The target is large ribosomal subunit protein mL53 from Neoptera.

Target sequence: MSVPFQGVLKRSGGITAAIAKQLRTLTLKPVNKVSIKFDPFHHKIEQTRYFMHYITAPKVQKTNLACKFKTEVICDRSDPIVTFKLANGDEVIFKSANLSVLEMFKLYNKHITVLAPKETETAPPIVTKSVKKTTGTKSQPKKK

Starting minibinder: GLEIYFVFHIKKGNSLIVFFKYDKDWISDSDIEDIKKEAKKYFIKNYGVKSVDVIFRPLDDDE

Backbone model:
């Protein structure tokens, strides 16, 4: 077996951590449906399989339990496609044969996760004026 | 082979945003402008949208 494995970037450990970083911020809240169409024997299927593995993980699915997941297995050697139907009516399509799994998650966070509504806990001190919870002493602790 | 890869797009009603990955060592800025013009014509015609924004990025170093 080829010992100098990772003959590409020589640093596979960094990729796994980078993916985990992206998944930490990833949310399906803007998404109504995720569709993945793929041929398991496609010569560039590996990154799509990794994407499917991570995006279907329970921690990711918990961000939006109403989001539907659909997979379609094809056998005509067509390139894989990942489609996101967003709640705002937009549609985002990844040509996953031309993307790495890390690139797909980066693009997801850049273009889809930013659409998540701000009513999440990402804005804790703004939601209720009576609560201040900025770090340290920002000061206006209204304990009402 | 190819220096330019169609990697993803976003459809927003009558508008389309299209992203291409490219090899920066092979493509000049003037080439990018020409390719954008052709891509815009292609996507307007074939996707039936009113406008197309074409974005070229050298994707991150995982390539």
């Amino acid at each position: 077996m080829s010992v100098p494995f990772q003959g590409v970037l020589k640093r596979s450990g960094g990729i796994t951590a980078a993916i985990a970083k992206q998944l930490r911020t990833l949310t399906l809240k803007p998404v109504n449906k995720v569709s993945i169409k793929f041929d398991p024997f496609h010569h560039k299927i590996e990154q799509t399989r990794y994407f499917m593995h991570y995006i279907t993980a329970p921690k990711v699915q918990k961000t939006n339990l109403a989001c539907k997941f659909k997979t379609e297995v094809i056998c005509d050697r067509s390139d894989p496609i990942v489609t996101f139907k967003l709640a705002n009516g937009d549609e985002v399509i990844f040509k996953s044969a031309n993307l790495s799994v890390l690139e797909m998650f980066k693009l997801y966070n850049k273009h889809i996760t930013v659409l998540a509504p701000k009513e999440t806990e990402t804005a804790p001190p703004i939601v209720t004026k009576s609560v201040k919870k900025t770090t340290g002493t920002k000061s206006q602790p209204k304990k009402k | 082979g190819l220096e330019i890869y169609f990697v993803f797009h976003i459809k927003k009603g009558n508008s389309l945003i299209v992203f291409f990955k490219y090899d920066k060592d092979w493509i000049s800025d003037s080439d990018i402008e020409d390719i954008k013009k052709e891509a815009k014509k292609y996507f307007i015609k074939n996707y039936g949208v009113k406008s197309v924004d074409v974005i070229f990025r050298p994707l991150d170093d995982d390539e």

All structures and binding effects here were computed, not measured, and could be mistaken.

The first mutant was Lys12Glu, in the binder's first strand, where the lysine lay against the target's Asp90 and formed a salt bridge with it. This replacement was likely a major setback. No reliable pose emerged, plausibly because an attraction to Asp90 had become a repulsion between carboxylates.

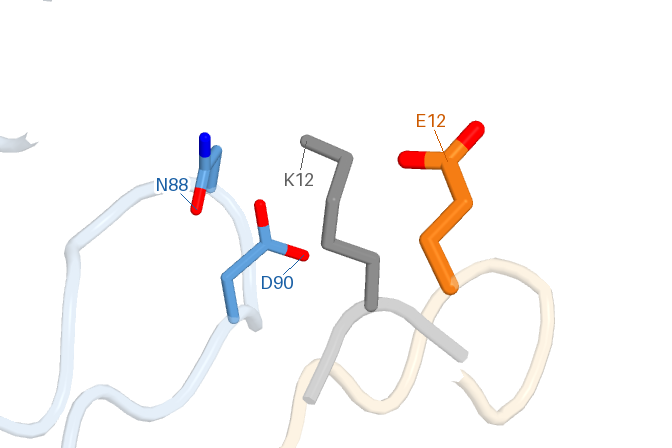
Lys12Glu overlaid on the parent pose near target Asn88 and Asp90, with the old side chain gray, the new one orange and target residues blue. Dashes in these pictures mark polar contacts in a single prediction; the discussion ignores those that don't recur across predictions.

Phe6Gln, on the same strand, replaced a ring that rested on target Lys95, at a position whose backbone hydrogen-bonded to target Asn98. It was expected to leave the complex about as strong, and was not kept. Glutamine preserved both contacts, suggesting the ring was dispensable, although the Lys12 salt bridge disappeared.

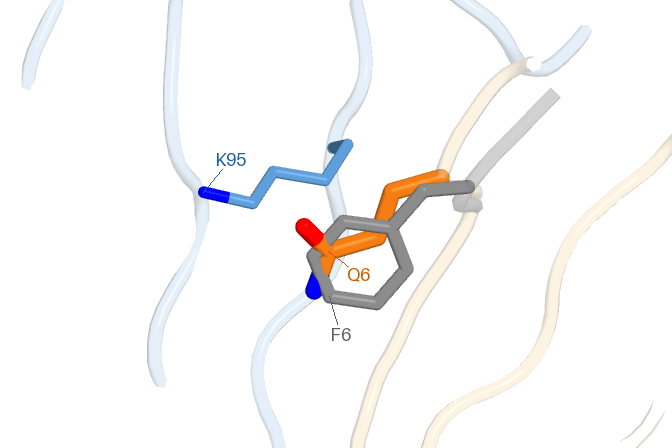
Phe6Gln beside target Lys95.

Next came Phe6Leu, Phe19Leu and Asp60Leu together. Phe6 touched target Lys95, Phe19 in the second strand touched target His111, and Asp60 in a loop paired with target Lys106. The way I saw it, this was a predicted loss for binding. The pose became uncertain, perhaps from smaller side chains or the missing charge, but no single replacement could be blamed.

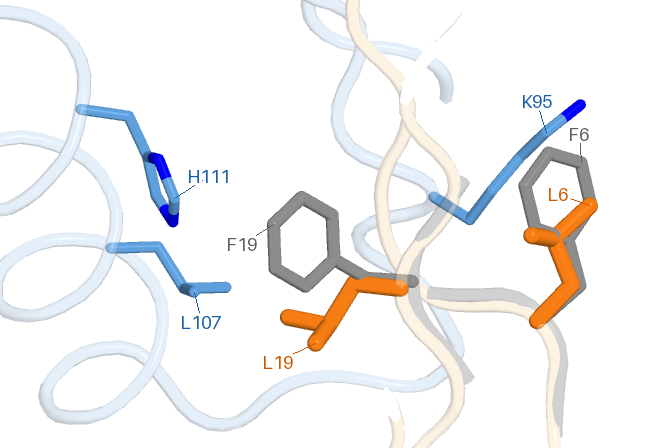
Phe6Leu and Phe19Leu with target Lys95, Leu107 and His111.

Phe8Tyr altered a first-strand ring nestled against the target's Phe94, Leu107 and His111. Judged against the parent sequence, it conferred improved predicted binding and was carried forward. Tyrosine retained that packing and added a hydrogen bond to His111, the probable source of the gain.

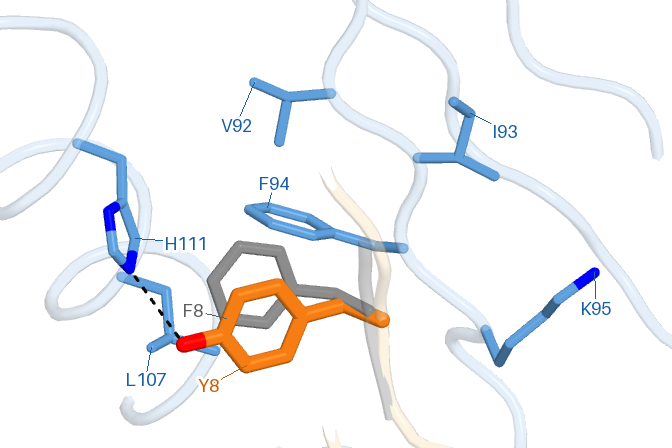
Phe8Tyr among target Phe94, Leu107 and His111.

The following mutant combined Tyr8Phe, His9Arg and Lys12Arg. Tyr8 bonded to target His111, His9 paired backbones with target Ile93 and leaned on it, and Lys12 bridged to target Asp90. Predicted affinity stood far below that of the parent sequence, with no dependable pose. Giving up the tyrosine hydroxyl presumably hurt, but the arginines' share could not be separated out.

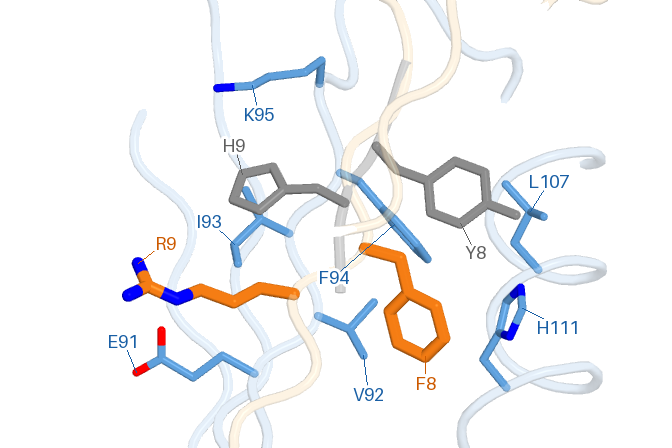
Tyr8Phe and His9Arg overlaid on the parent pose near target Ile93, Phe94 and His111.

Glu63Leu changed the binder's last residue, which only grazed target Lys110. When it went in, computed affinity rose, and it was kept. Leucine settled against Leu107 on the target's helix, probably covering a greasy surface that suited glutamate poorly.

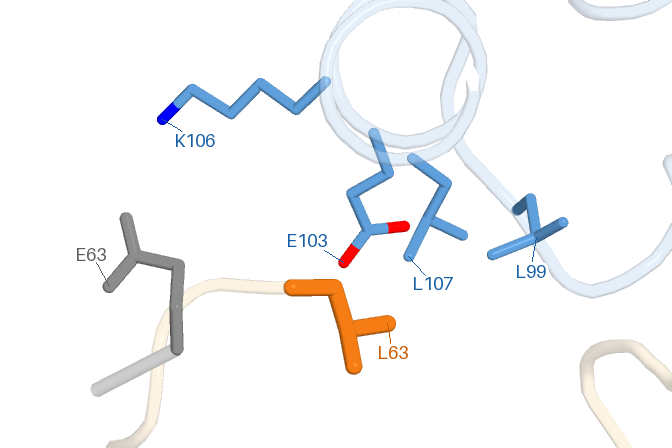
Glu63Leu near target Leu99, Glu103, Lys106 and Leu107.

Tyr8Trp with His9Arg replaced the ring at target Phe94, Leu107 and His111 and the histidine on target Ile93. The pair was likely a setback. The binder slid: Trp8 reached the target's Leu86, Asp90, Val92 and Leu115 as well as His111, while Arg9 paired backbones and charges with target Glu91. Binder Tyr5 took over Val7's backbone bond to target Lys95. Either the bulkier ring or the new charge might have favored this shifted strand pairing.

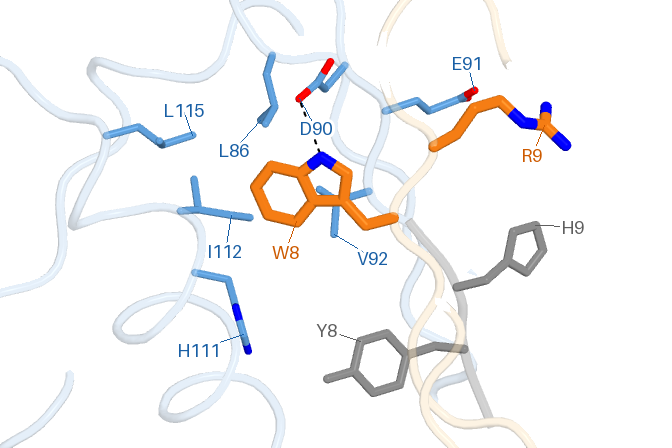
Tyr8Trp and His9Arg near target Asp90, Glu91 and His111, with the old binder overlaid on the new pose.

Lys11Leu changed a residue that met target Glu91 backbone to backbone. The complex was expected to be essentially unaffected, so the parent sequence stayed. Leucine kept the bond and added some packing on Glu91, apparently worth little against a charged side chain.

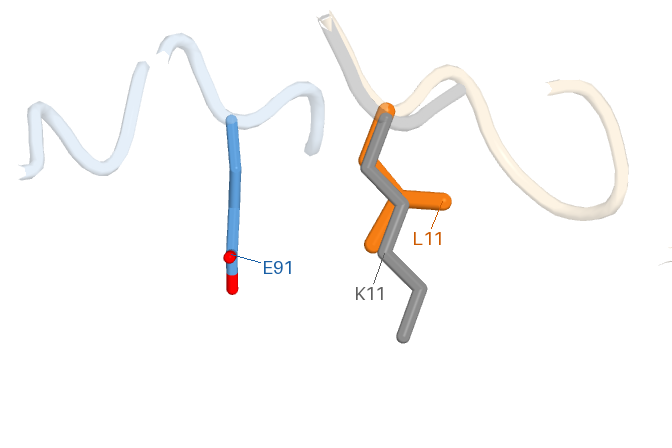
Lys11Leu beside target Glu91.

Phe6Tyr returned to the ring lying on target Lys95. I read the prediction as a non-event for binding, and Phe6 remained. The packing and the backbone bond to target Asn98 persisted, with no new partner for the hydroxyl.

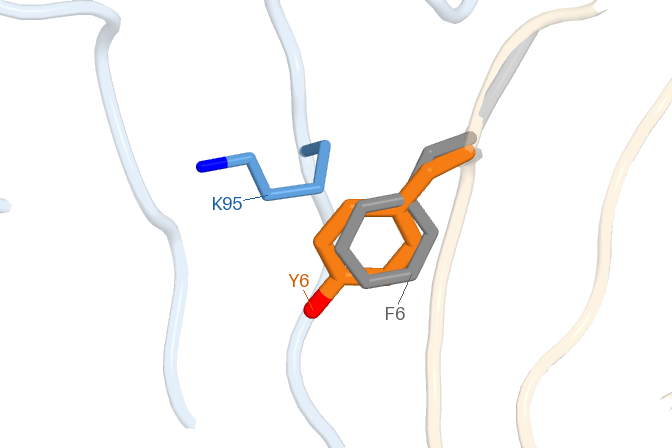
Phe6Tyr beside target Lys95.

Ile10Val shortened a first-strand side chain that touched the target's Val92 and His111. Relative to the parent sequence, it conferred diminished predicted binding and was dropped. Valine reached the same residues, so the contacts alone did not explain it; with one carbon fewer, it may have fitted less snugly.

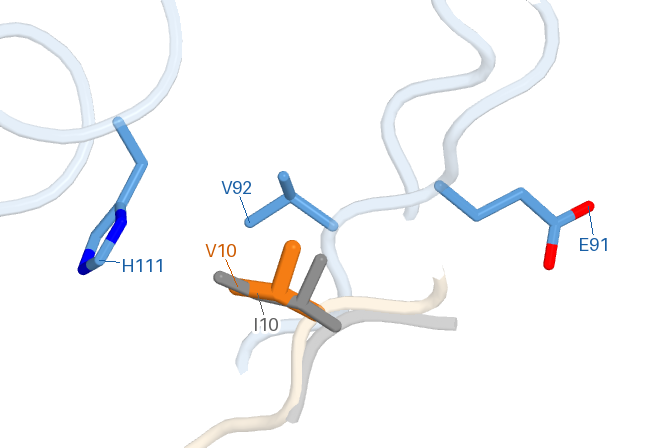
Ile10Val with target Glu91, Val92 and His111.

Lys21Arg, in the second strand, replaced a lysine salt-bridged to Glu103 on the target's helix. Modelled affinity stood above that of the parent sequence, and the arginine was retained. The same bridge formed, so my guess was that the longer, forked side chain met the carboxylate more comfortably.

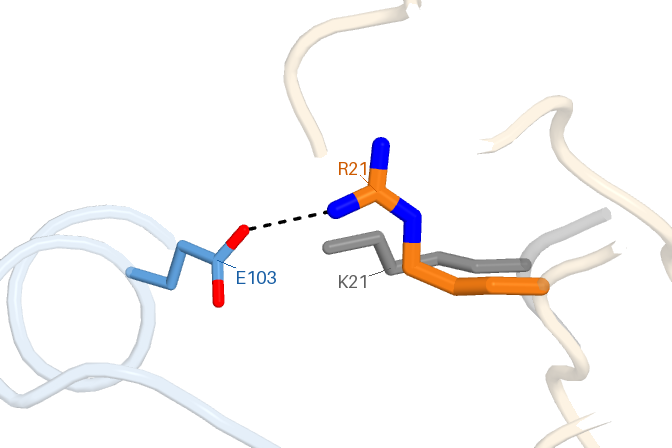
Lys21Arg facing target Glu103.

Lys12Arg was then tried alone at the salt bridge with target Asp90. With it in the binder, predicted affinity held, and the parent sequence was unchanged. Arginine made the same contacts, suggesting that either positive side chain would serve.

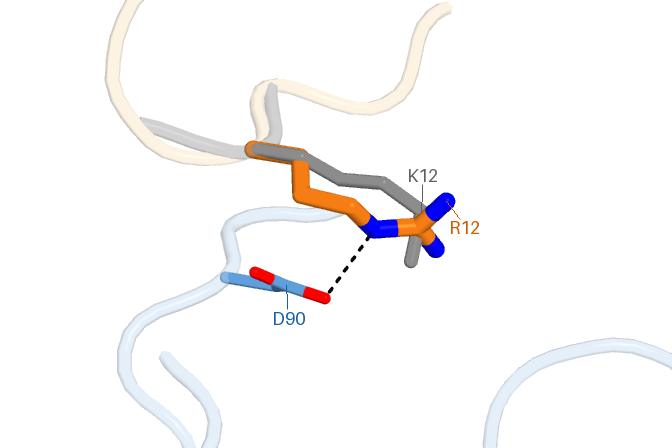
Lys12Arg facing target Asp90.

Another mutant paired Lys12Arg, opposite target Asp90, with Asp62Gly, where the binder's tail brushed target Lys106. This was likely a step backward. Arg12 kept the bridge, while Gly62 made no lasting contact. Since Lys12Arg alone had been neutral, suspicion fell on the glycine, which may have loosened the tail or removed a weak attraction to Lys106.

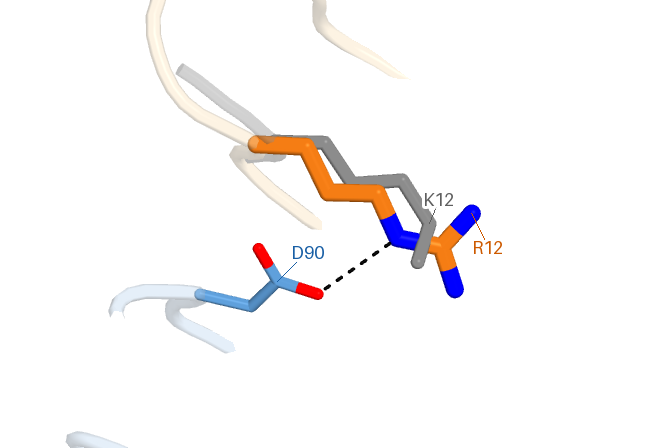
Lys12Arg and target Asp90 in the mutant also carrying Asp62Gly.

Tyr5Asn and His9Met changed first-strand residues resting on target Asn98 and Ile93, respectively. Together they were expected to strengthen the complex, and both entered the parent sequence. Their contacts were unchanged. Flexible, nonpolar methionine might have suited Ile93 better than histidine did, but neither replacement was tested alone.

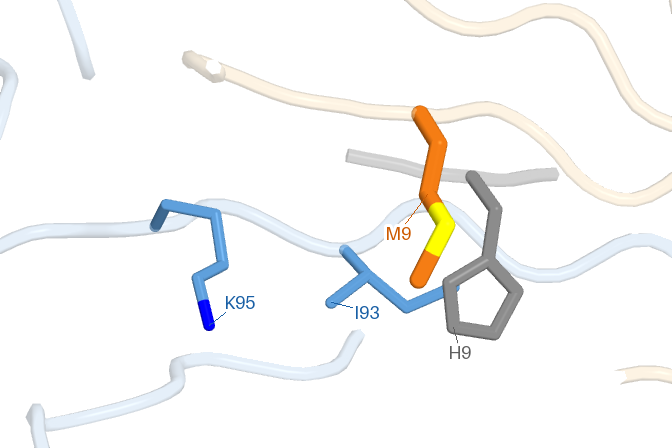
His9Met beside target Ile93 and Lys95.

Glu3Tyr, Lys12Arg, Lys24Pro and Asn46Glu arrived together. Only Lys12 had a steady target partner, Asp90; positions 3 and 24 lay in binder loops and position 46 in its helix. To my eye, the prediction was a gain for binding, and the set was kept. Arg12 maintained the bridge, the others stayed off the target, and binder Arg21 gained a hydrogen bond to the backbone of target Asn98. An indirect effect on the binder's shape was possible, though the cause was unresolved.

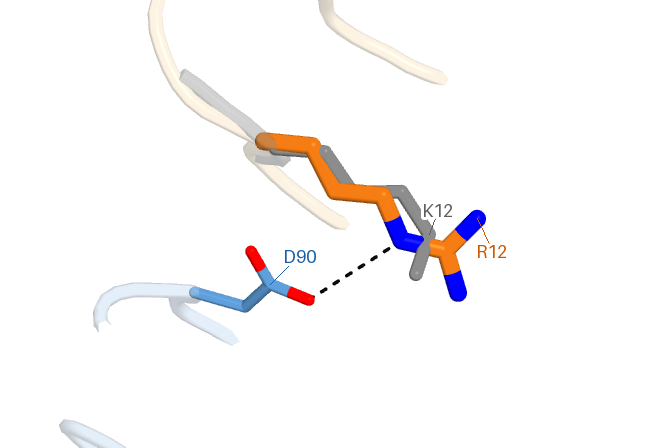
Lys12Arg and target Asp90 in the mutant also carrying Glu3Tyr, Lys24Pro and Asn46Glu.

Met9Leu with Leu63Gln replaced the methionine on target Ile93 and the terminal leucine, which by then only skimmed target Glu103. Compared with the parent sequence, they conferred sharply diminished predicted binding and were discarded. Leu9 kept the backbone bond and packing, while Gln63 had no stable contact. A branched side chain at 9 or a polar one at 63 could have been responsible, but such modest contact changes hardly explained the size of the drop.

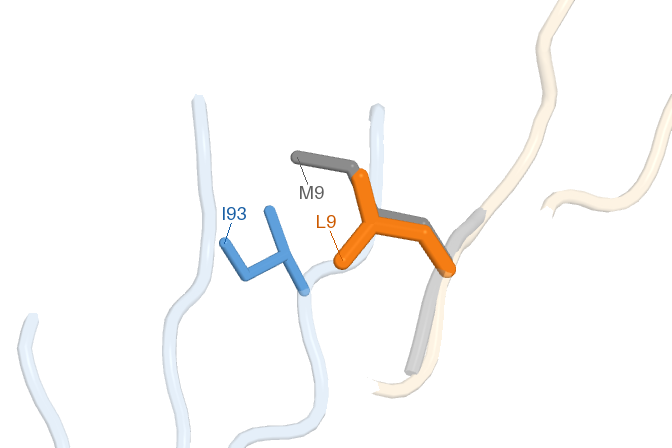
Met9Leu beside target Ile93.

Phe6Pro, Phe43Tyr and Leu59Lys were combined next. Phe6 touched target Lys95 and Asn98, while Phe43 in the helix and Leu59 in a loop had no persistent target contact. Predicted affinity came out above that of the parent sequence, and these replacements were adopted. Pro6 preserved both contacts, Tyr43 and Lys59 stayed clear of the target, and binder Ile10 lost touch with target Val92. Proline might have stiffened the backbone helpfully, but the contacts gave no clear reason, and the credit belonged to the group.

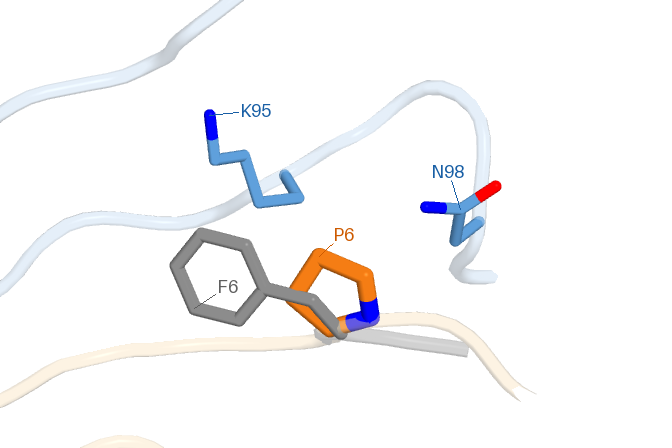
Phe6Pro with target Lys95 and Asn98.

That mutant was the best overall, with a confidently modelled interface and far better predicted binding than the starting design.

Final sequence: GLYINPVYMIKRGNSLIVFFRYDPDWISDSDIEDIKKEAKKYYIKEYGVKSVDVIFRPKDDDL

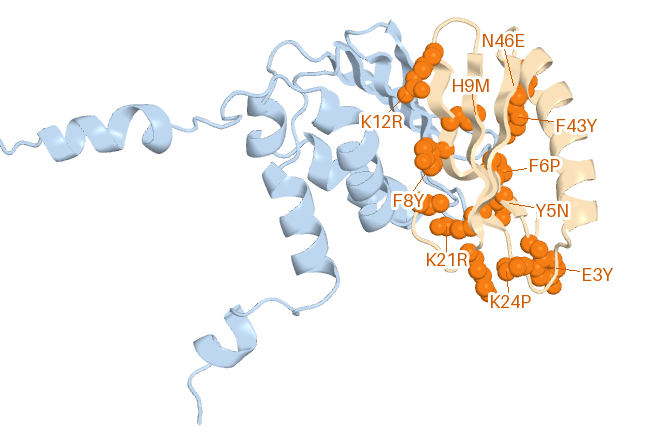
The final complex, with the target pale blue, the binder pale orange and side chains that differ from the start shown as orange spheres.

Overall, the predictions favored a binder strand running along the target's own, with the backbones of binder positions 7, 9 and 11 bonded to target Lys95, Ile93 and Glu91. On that strand, they favored tyrosine at 8 to pack on target Phe94 and Leu107 and bond to His111, isoleucine over valine at 10, and lysine or arginine at 12 for target Asp90. Methionine at 9 belonged to the best designs, though its own contribution was never isolated. Position 6 accepted varied side chains, and 11 tolerated leucine. Toward the target's helix, the preferred binder residues were arginine at 21 for Glu103 and leucine at 63 for Leu107.

The clearest thing to avoid was a negative charge facing target Asp90, and glycine at binder position 62 was also suspect. Tryptophan at 8, arginine at 9, leucine at 9 with glutamine at 63, and the leucine trio at 6, 19 and 60 appeared only in combinations predicted to bind worse, so they warranted caution without being individually to blame.